# Reading a nanobody interface on dTTP/UTP pyrophosphatase

The surface covered by this nanobody has two parts: the end of a helix near the target's N-terminus, and a helix and loop near its C-terminus. The target is a dTTP/UTP pyrophosphatase from Nitrospirota, possibly one domain of it. All structures here are models, and every effect on binding comes from a computed interface score rather than an experiment.

Target sequence: MPDPHLILASSSPRRKELLTLLGLSFEIISPAINEEVLGQETPVNHVRRLALEKAKSVASHYPDSLVIGSDTVIELDGQILGKPADLEDAHHMLTGLRGRCHLVHTGLALIAKAKELRETYVETVKVWVKNFSNTDMQAYLKTQDSLGKAGAYSIQGEGAHLIEKIEGDYPSVVGLPLSKTAQLLEQAGIDFPMKAEKIYRTKPYANWKDFS

Starting nanobody: QVQLVESGGGSVQAGGSLRLSCAASGNTEAIMYFGWFRQAPGKEREGVAALFVPNGATYYADSVKGRFTVSLDNAKNTVYLQMNSLKPEDTALYYCAAHLLVLYSPGLRPSDYSYWGQGTQVTVSA

The two are predicted to dock like this:
Amino acid sequence: MPDPHLILASSSPRRKELLTLLGLSFEIISPAINEEVLGQETPVNHVRRLALEKAKSVASHYPDSLVIGSDTVIELDGQILGKPADLEDAHHMLTGLRGRCHLVHTGLALIAKAKELRETYVETVKVWVKNFSNTDMQAYLKTQDSLGKAGAYSIQGEGAHLIEKIEGDYPSVVGLPLSKTAQLLEQAGIDFPMKAEKIYRTKPYANWKDFS
Amino acid sequence: QVQLVESGGGSVQAGGSLRLSCAASGNTEAIMYFGWFRQAPGKEREGVAALFVPNGATYYADSVKGRFTVSLDNAKNTVYLQMNSLKPEDTALYYCAAHLLVLYSPGLRPSDYSYWGQGTQVTVSA
């Protein structure tokens, strides 16, 4: 029996790469949605809603397909940290994160409209940032790698050395709760040869073991 | 940790075909990429083909595209290089390589790979 047509409703290269590790064939379709925070929604509810809306926006045009949506936010002191507007804003964000714990929330949605399937999930990871020096801050900002990244860093970028440790799922900090994604796909009838447990055992990203 | 043993090399006339094999042993379940490389006398080692294990995606150097095919028998942990329409310029020592981390590119650079076989000679006569 052929597997259903699988769509990743995301333009994120990191989510594409993570999903590819499961050995599946899938199509990428960029969702077109408004990503503004609504009213007084919590960061968790925000990321859950966006993951779902991304999947829904694509699934409305592909009712026979299985559509994956996802979204990732950084929370500090109850507030979502967006992408810095410039290096000065990046400096302010990193100063706020320095020497503290913050949260990374990654939402996941799975929709198969023809099967009336609709699942959502949020993975939360605690991230501790080193009490790095002003010299380290200036060196990092000079790379300009802080720009375009929520909270002015990424775990796979030049800012990875600023992170002391994480408590939780490394792929979720990258952009996709990979174990949960595999679980939901299996429950939806997808049969694939590369099991998530193998990926988590082998940890095929260079710094994954540093955060395990 | 990973051992690679190539076989299937030999001599063939131009226009002929050969199939190279590379048997992997050891920590094979951790392999993310297999690669085939070659080195002609007096030249630097160059990438020929690569295969990304999780989804089977393949990548080829322009000089061999359409003539060579890389494939994997996952049950036997053996990667193959089918070489068709061989030319004298394909004469080289052919190496199998493996790498355990995800790469940002197709993985046709020798420096991307951590594990190497001993090589098998392919000679194509005019």

Residues are numbered sequentially along each chain, without an antibody numbering scheme. Substitutions are always in the binder. Each design is built on and compared with the reference, the best design so far, which is initially the starting nanobody.

## 1. N55S

In CDR2, N55 rests against target T20 and G23. What happens when it is shortened to serine?

Predicted binding is sharply reduced, and the model cannot place the binder reliably. Serine is still polar, but it may lack the reach of asparagine at this helix end.

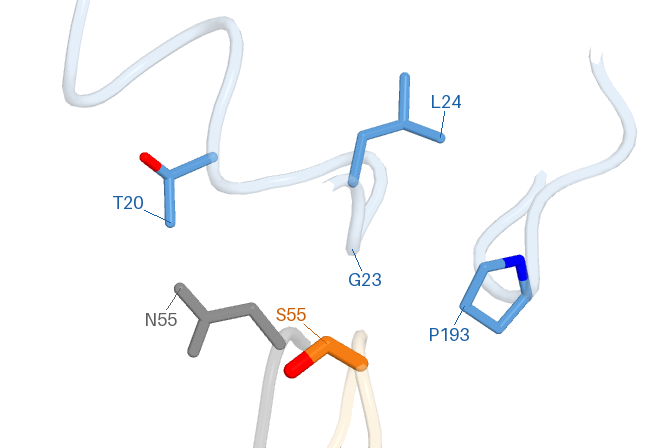
N55S near target T20, G23, L24 and P193, with the old side chain in gray, the new one in orange and target residues in blue. The close-ups each come from a single predicted structure, whose polar contacts are dashed; some don't hold up in repeat predictions, and the text doesn't count them.

## 2. P54E and L101I

P54 in CDR2 touches target L21 and M194, while L101 in CDR3 lies along target P204, Y205 and A206. How do glutamate at 54 and isoleucine at 101 fare?

The pair is far inferior by the score, with no dependable binding geometry. A charge beside nonpolar residues could be costly, as could isoleucine's branch near the backbone, but the two effects cannot be separated.

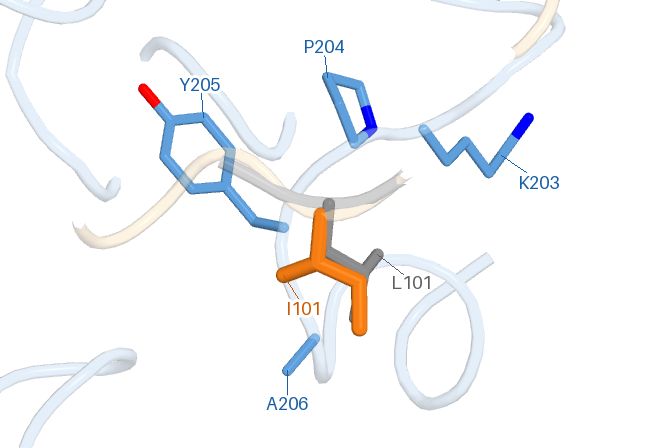
L101I overlaid on the reference pose, beside target K203, P204, Y205 and A206.

## 3. E29Y and F52T

E29 in CDR1 contacts target K198 and forms a salt bridge with target R201; F52 in CDR2 leans on target T20. What follows from moving an aromatic ring into 29 and out of 52?

The substitutions are predicted to destabilize the complex greatly, and its arrangement becomes uncertain. A negative charge and a broad packing surface disappear together, so either loss could be responsible.

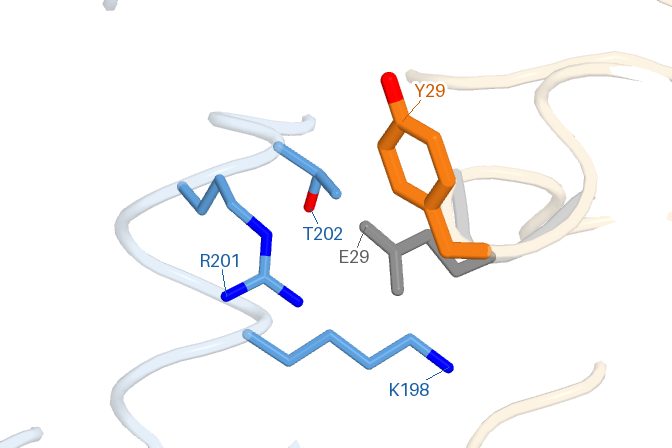
E29Y overlaid on the reference pose, with target K198, R201 and T202.

## 4. P54L and L100I

P54 sits against target L21 and M194, and L100 in CDR3 only grazes target P204. How does the interface respond to two nonpolar replacements?

This design is predicted to bind much more weakly, with no trustworthy placement. Leucine may not reproduce the loop shape that proline imposes, though L100I could also contribute.

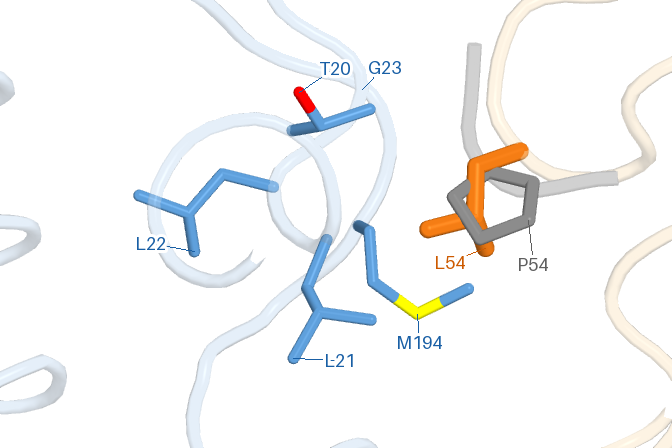
P54L among target T20, L21, L22, G23 and M194.

## 5. A30V

The methyl group of A30 in CDR1 meets target T202. What do valine's two extra carbons do?

They greatly reduce predicted binding and leave the pose unresolved. The space against T202 may be too tight for anything much larger than alanine.

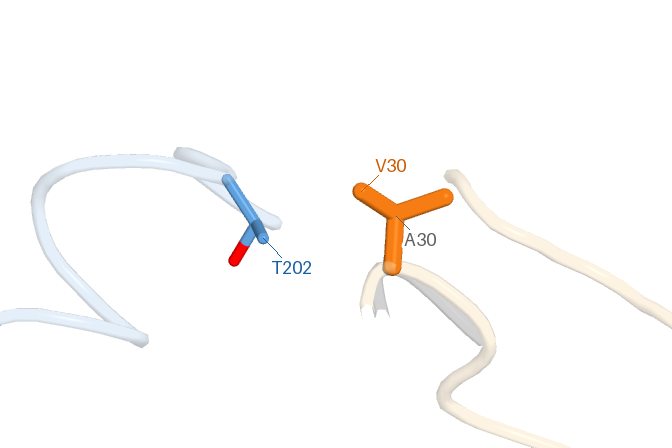
A30V overlaid on the reference pose, next to target T202.

## 6. F52H

F52 lays its ring against target T20. How does histidine compare?

It is far inferior by the score, and the binder's position is doubtful. Histidine's smaller, more polar ring probably covers T20 less well.

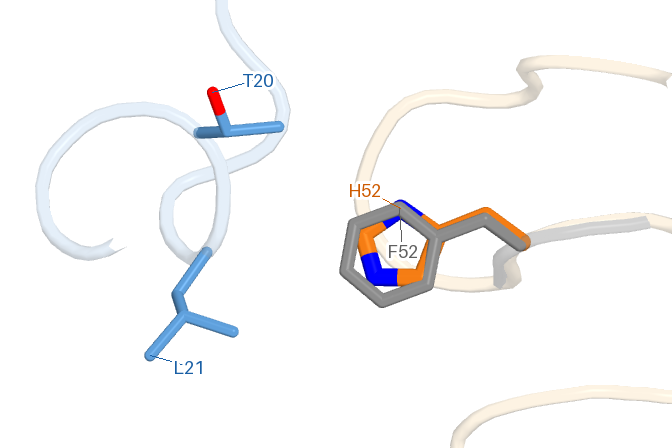
F52H overlaid on the reference pose, near target T20 and L21.

## 7. E29Y

E29 touches target K198 and pairs with target R201. What does tyrosine do here when F52 is left in place?

E29Y alone is predicted to destabilize the complex severely, again without a reliable pose. A neutral ring cannot keep the salt bridge, which suggests that charge pairing matters. This substitution could by itself account for design 3.

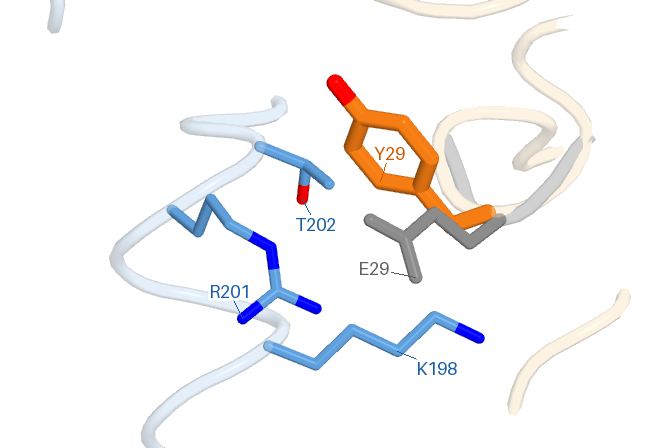
E29Y overlaid on the reference pose, facing target K198, R201 and T202.

## 8. E29D and P54F

E29 reaches target K198 and R201, and P54 contacts target L21 and M194. What comes of combining a shorter acid with a larger nonpolar residue?

Predicted binding drops steeply, and no credible arrangement emerges. Aspartate might fall short of R201, or phenylalanine might crowd its neighbors; neither is tested alone.

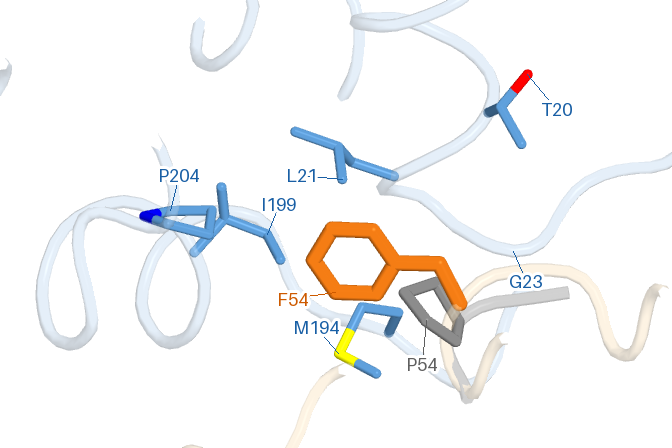
P54F overlaid on the reference pose, among target T20, L21, G23, M194, I199 and P204.

## 9. F52I

F52 presents a flat, nonpolar face to target T20. What if the side chain is nonpolar but branched?

The isoleucine design is predicted to bind far more weakly and cannot be positioned with confidence. Taken with F52H, this suggests that the site needs both phenylalanine's shape and its hydrophobicity.

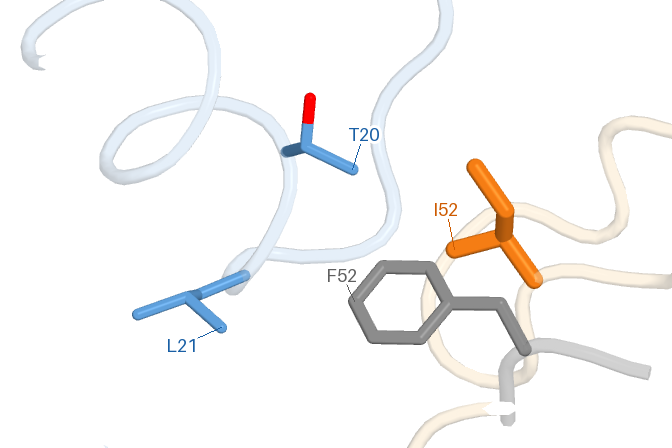
F52I beside target T20 and L21.

## 10. V102G

V102 in CDR3 nestles against target P204 and Y205, and its backbone hydrogen-bonds to that of P204. What is the effect of removing its side chain?

The design is far inferior by the score, and its binding mode is unclear. Glycine could still make the backbone bond, so lost packing and a floppier loop are the likelier causes.

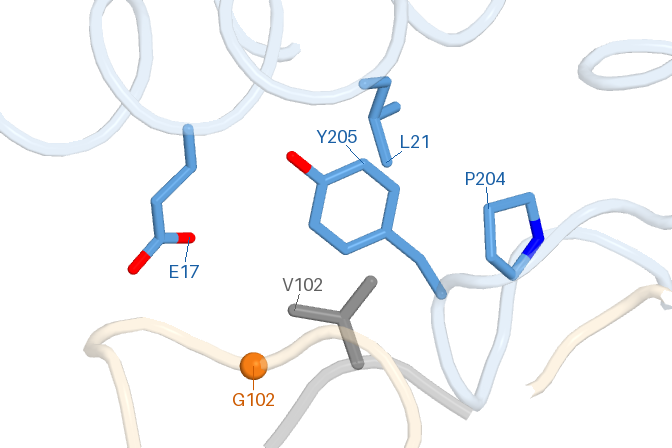
V102G with target E17, L21, P204 and Y205.

## 11. A30M and F52L

A30 touches target T202, and F52 touches target T20. How do methionine and leucine serve in their places?

Together they are predicted to destabilize the complex strongly, leaving no convincing pose. Crowding at 30 and loss of the ring at 52 both fit earlier results, but their shares are unknown.

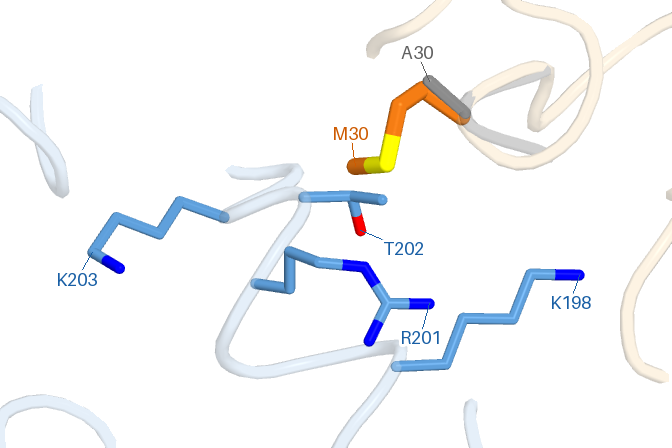
A30M overlaid on the reference pose, near target K198, R201, T202 and K203.

## 12. L100Q and Y104I

In CDR3, L100 brushes target P204, and Y104 has no persistent target contact. What happens with glutamine at 100 and isoleucine at 104?

Predicted binding is improved, and this design becomes the reference. Q100 still only skims P204 and I104 makes no lasting contact, while binder E29 gains a contact with target T202. The direct contacts do not explain the gain. A subtle shift in the loops is possible, and neither substitution can be credited alone.

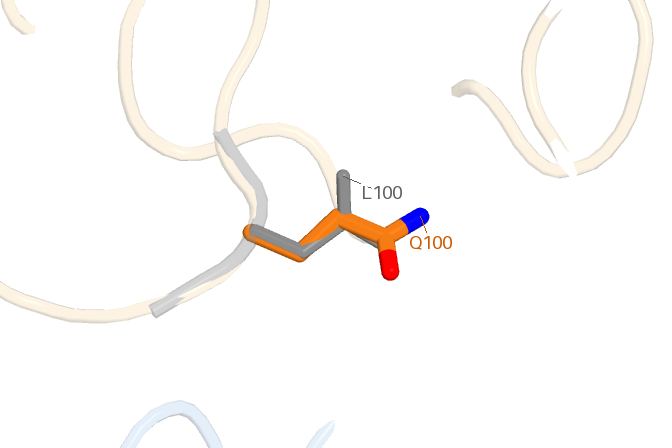
L100Q, with no target residue close enough to be drawn.

## 13. L101Y

L101 lies along target P204, Y205 and A206. How does tyrosine perform on this loop?

It is predicted to bind more tightly, so Y101 joins Q100 and I104 in the reference. Tyrosine touches the same three residues. Its broad ring probably covers them more fully, and proline and tyrosine are common partners for aromatic side chains.

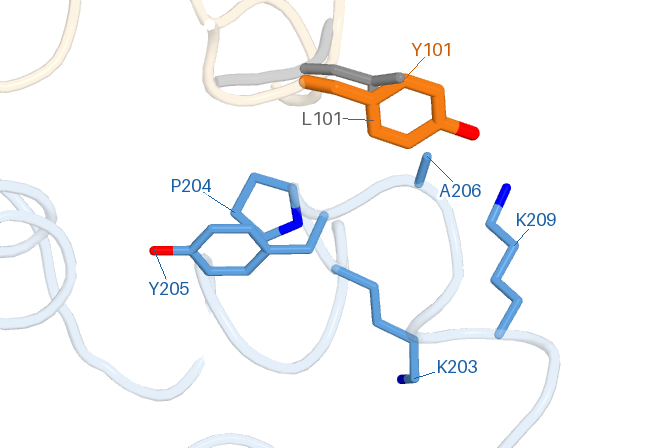
L101Y beside target K203, P204, Y205, A206 and K209.

## 14. G56R

G56 in CDR2 has no regular contact with the target. What does a long, positive side chain do there?

Predicted binding is essentially unchanged, and the reference keeps glycine. R56 finds no stable partner on the target either, so it probably faces solvent.

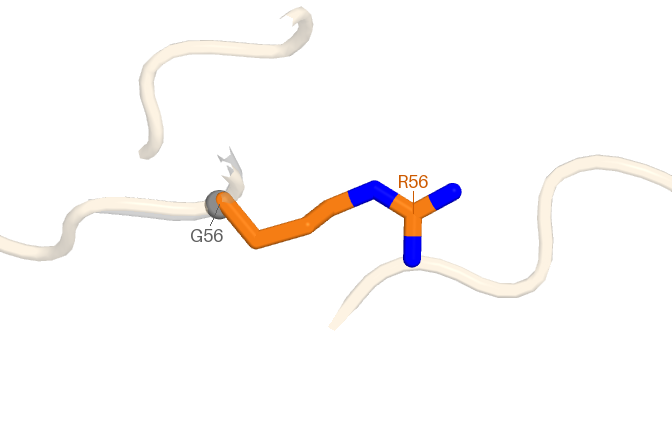
G56R, with no target residue within drawing range.

## 15. F52T and N55W

In the current reference, F52 contacts target T20 and N55 contacts target G23. What results from shrinking the first and enlarging the second?

The design is far inferior by the score. T52 loses hold of the target, W55 meets T20 instead of G23, and binder P54 loses its contact with target L21. CDR2 appears to be reseated, with tryptophan unable to make up for the missing phenylalanine, though either substitution may drive the loss.

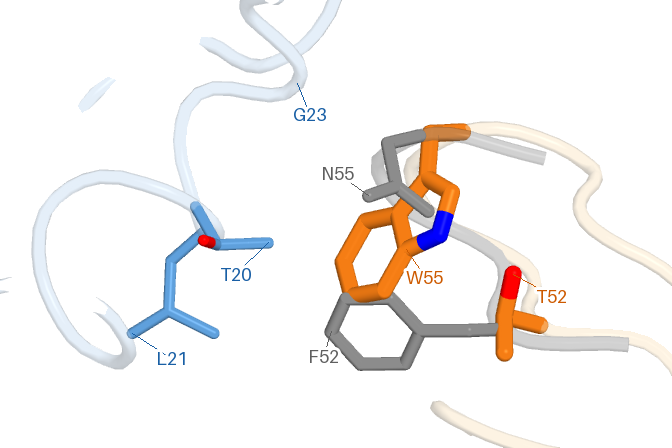
N55W and F52T near target T20, L21 and G23.

## 16. Y101V

Y101 spans target P204, Y205 and A206. How does a compact valine compare?

Y101V is predicted to destabilize the complex substantially. V101 keeps Y205 and A206 but no longer reaches P204. The order of tyrosine, then leucine, then valine suggests that this position rewards breadth and reach.

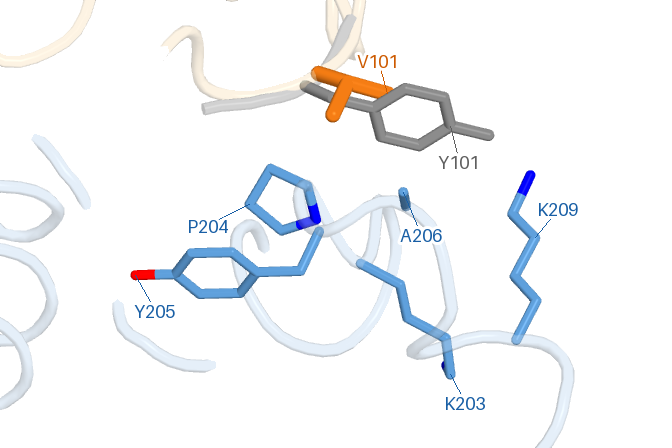
Y101V alongside target K203, P204, Y205, A206 and K209.

## 17. N55Y

N55 sits against target G23. What does a tyrosine ring do at this spot?

Predicted binding is greatly reduced. Y55 contacts target L24 and S25 instead of G23, so its new contacts apparently do not replace the original fit. Since serine also fares poorly, asparagine's intermediate size and amide group may both matter.

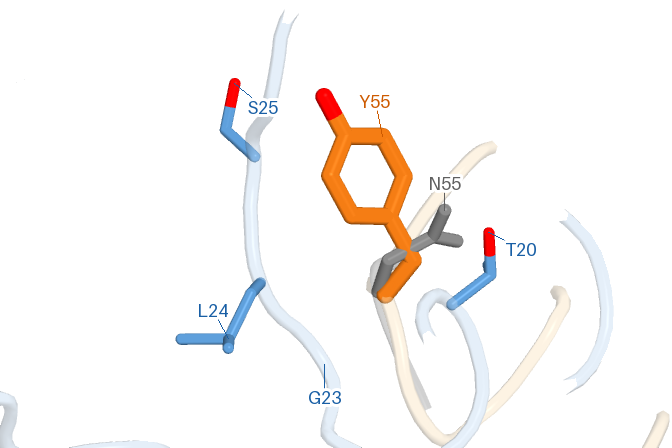
N55Y with target T20, G23, L24 and S25.

## 18. I104K

I104 in CDR3 makes no sustained contact with the target. What changes when it becomes lysine?

The design is superior by the score and becomes the reference. K104 comes into light contact with target E17, and binder V102 now rests against E17 too. Attraction between opposite charges may draw the loop closer, although no salt bridge is seen.

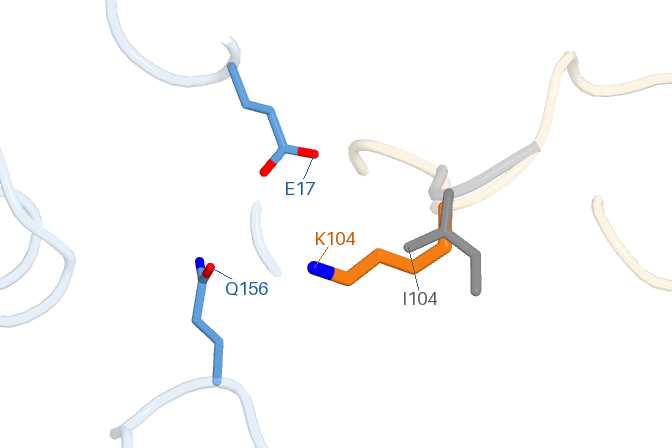
I104K near target E17 and Q156.

## What the target asks of a binder

Design 18 is the best overall, differing from the start by L100Q, L101Y and Y104K. It is predicted to bind far more tightly than the starting nanobody, and its interface is modelled with confidence.

Final nanobody: QVQLVESGGGSVQAGGSLRLSCAASGNTEAIMYFGWFRQAPGKEREGVAALFVPNGATYYADSVKGRFTVSLDNAKNTVYLQMNSLKPEDTALYYCAAHQYVLKSPGLRPSDYSYWGQGTQVTVSA

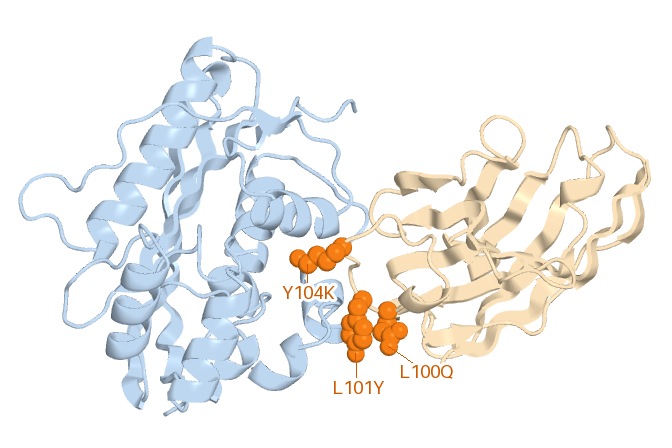
The whole final complex, with the target in pale blue, the binder in pale orange and side chains that differ from the start as orange spheres.

In CDR3, the predictions favor a broad aromatic residue at 101 over target P204, Y205 and A206. They also favor keeping V102, which adds packing to its backbone hydrogen bond with P204. Lysine is preferred at 104, near target E17, while the separate value of Q100 is unknown.

In CDR1, they favor glutamate at 29 opposite target R201 and a small alanine at 30 against target T202. M32 also touches target P204 but is untested.

In CDR2, they favor phenylalanine at 52 on target T20 and asparagine at 55 by target G23. Proline remains the safest choice at 54, against target L21 and M194, although it is only ever replaced alongside another substitution.

The changes to avoid, by these predictions, are removing the charge at 29, enlarging 30, replacing the phenyl ring at 52, shrinking or enlarging 55, and cutting back the side chains at 101 or 102.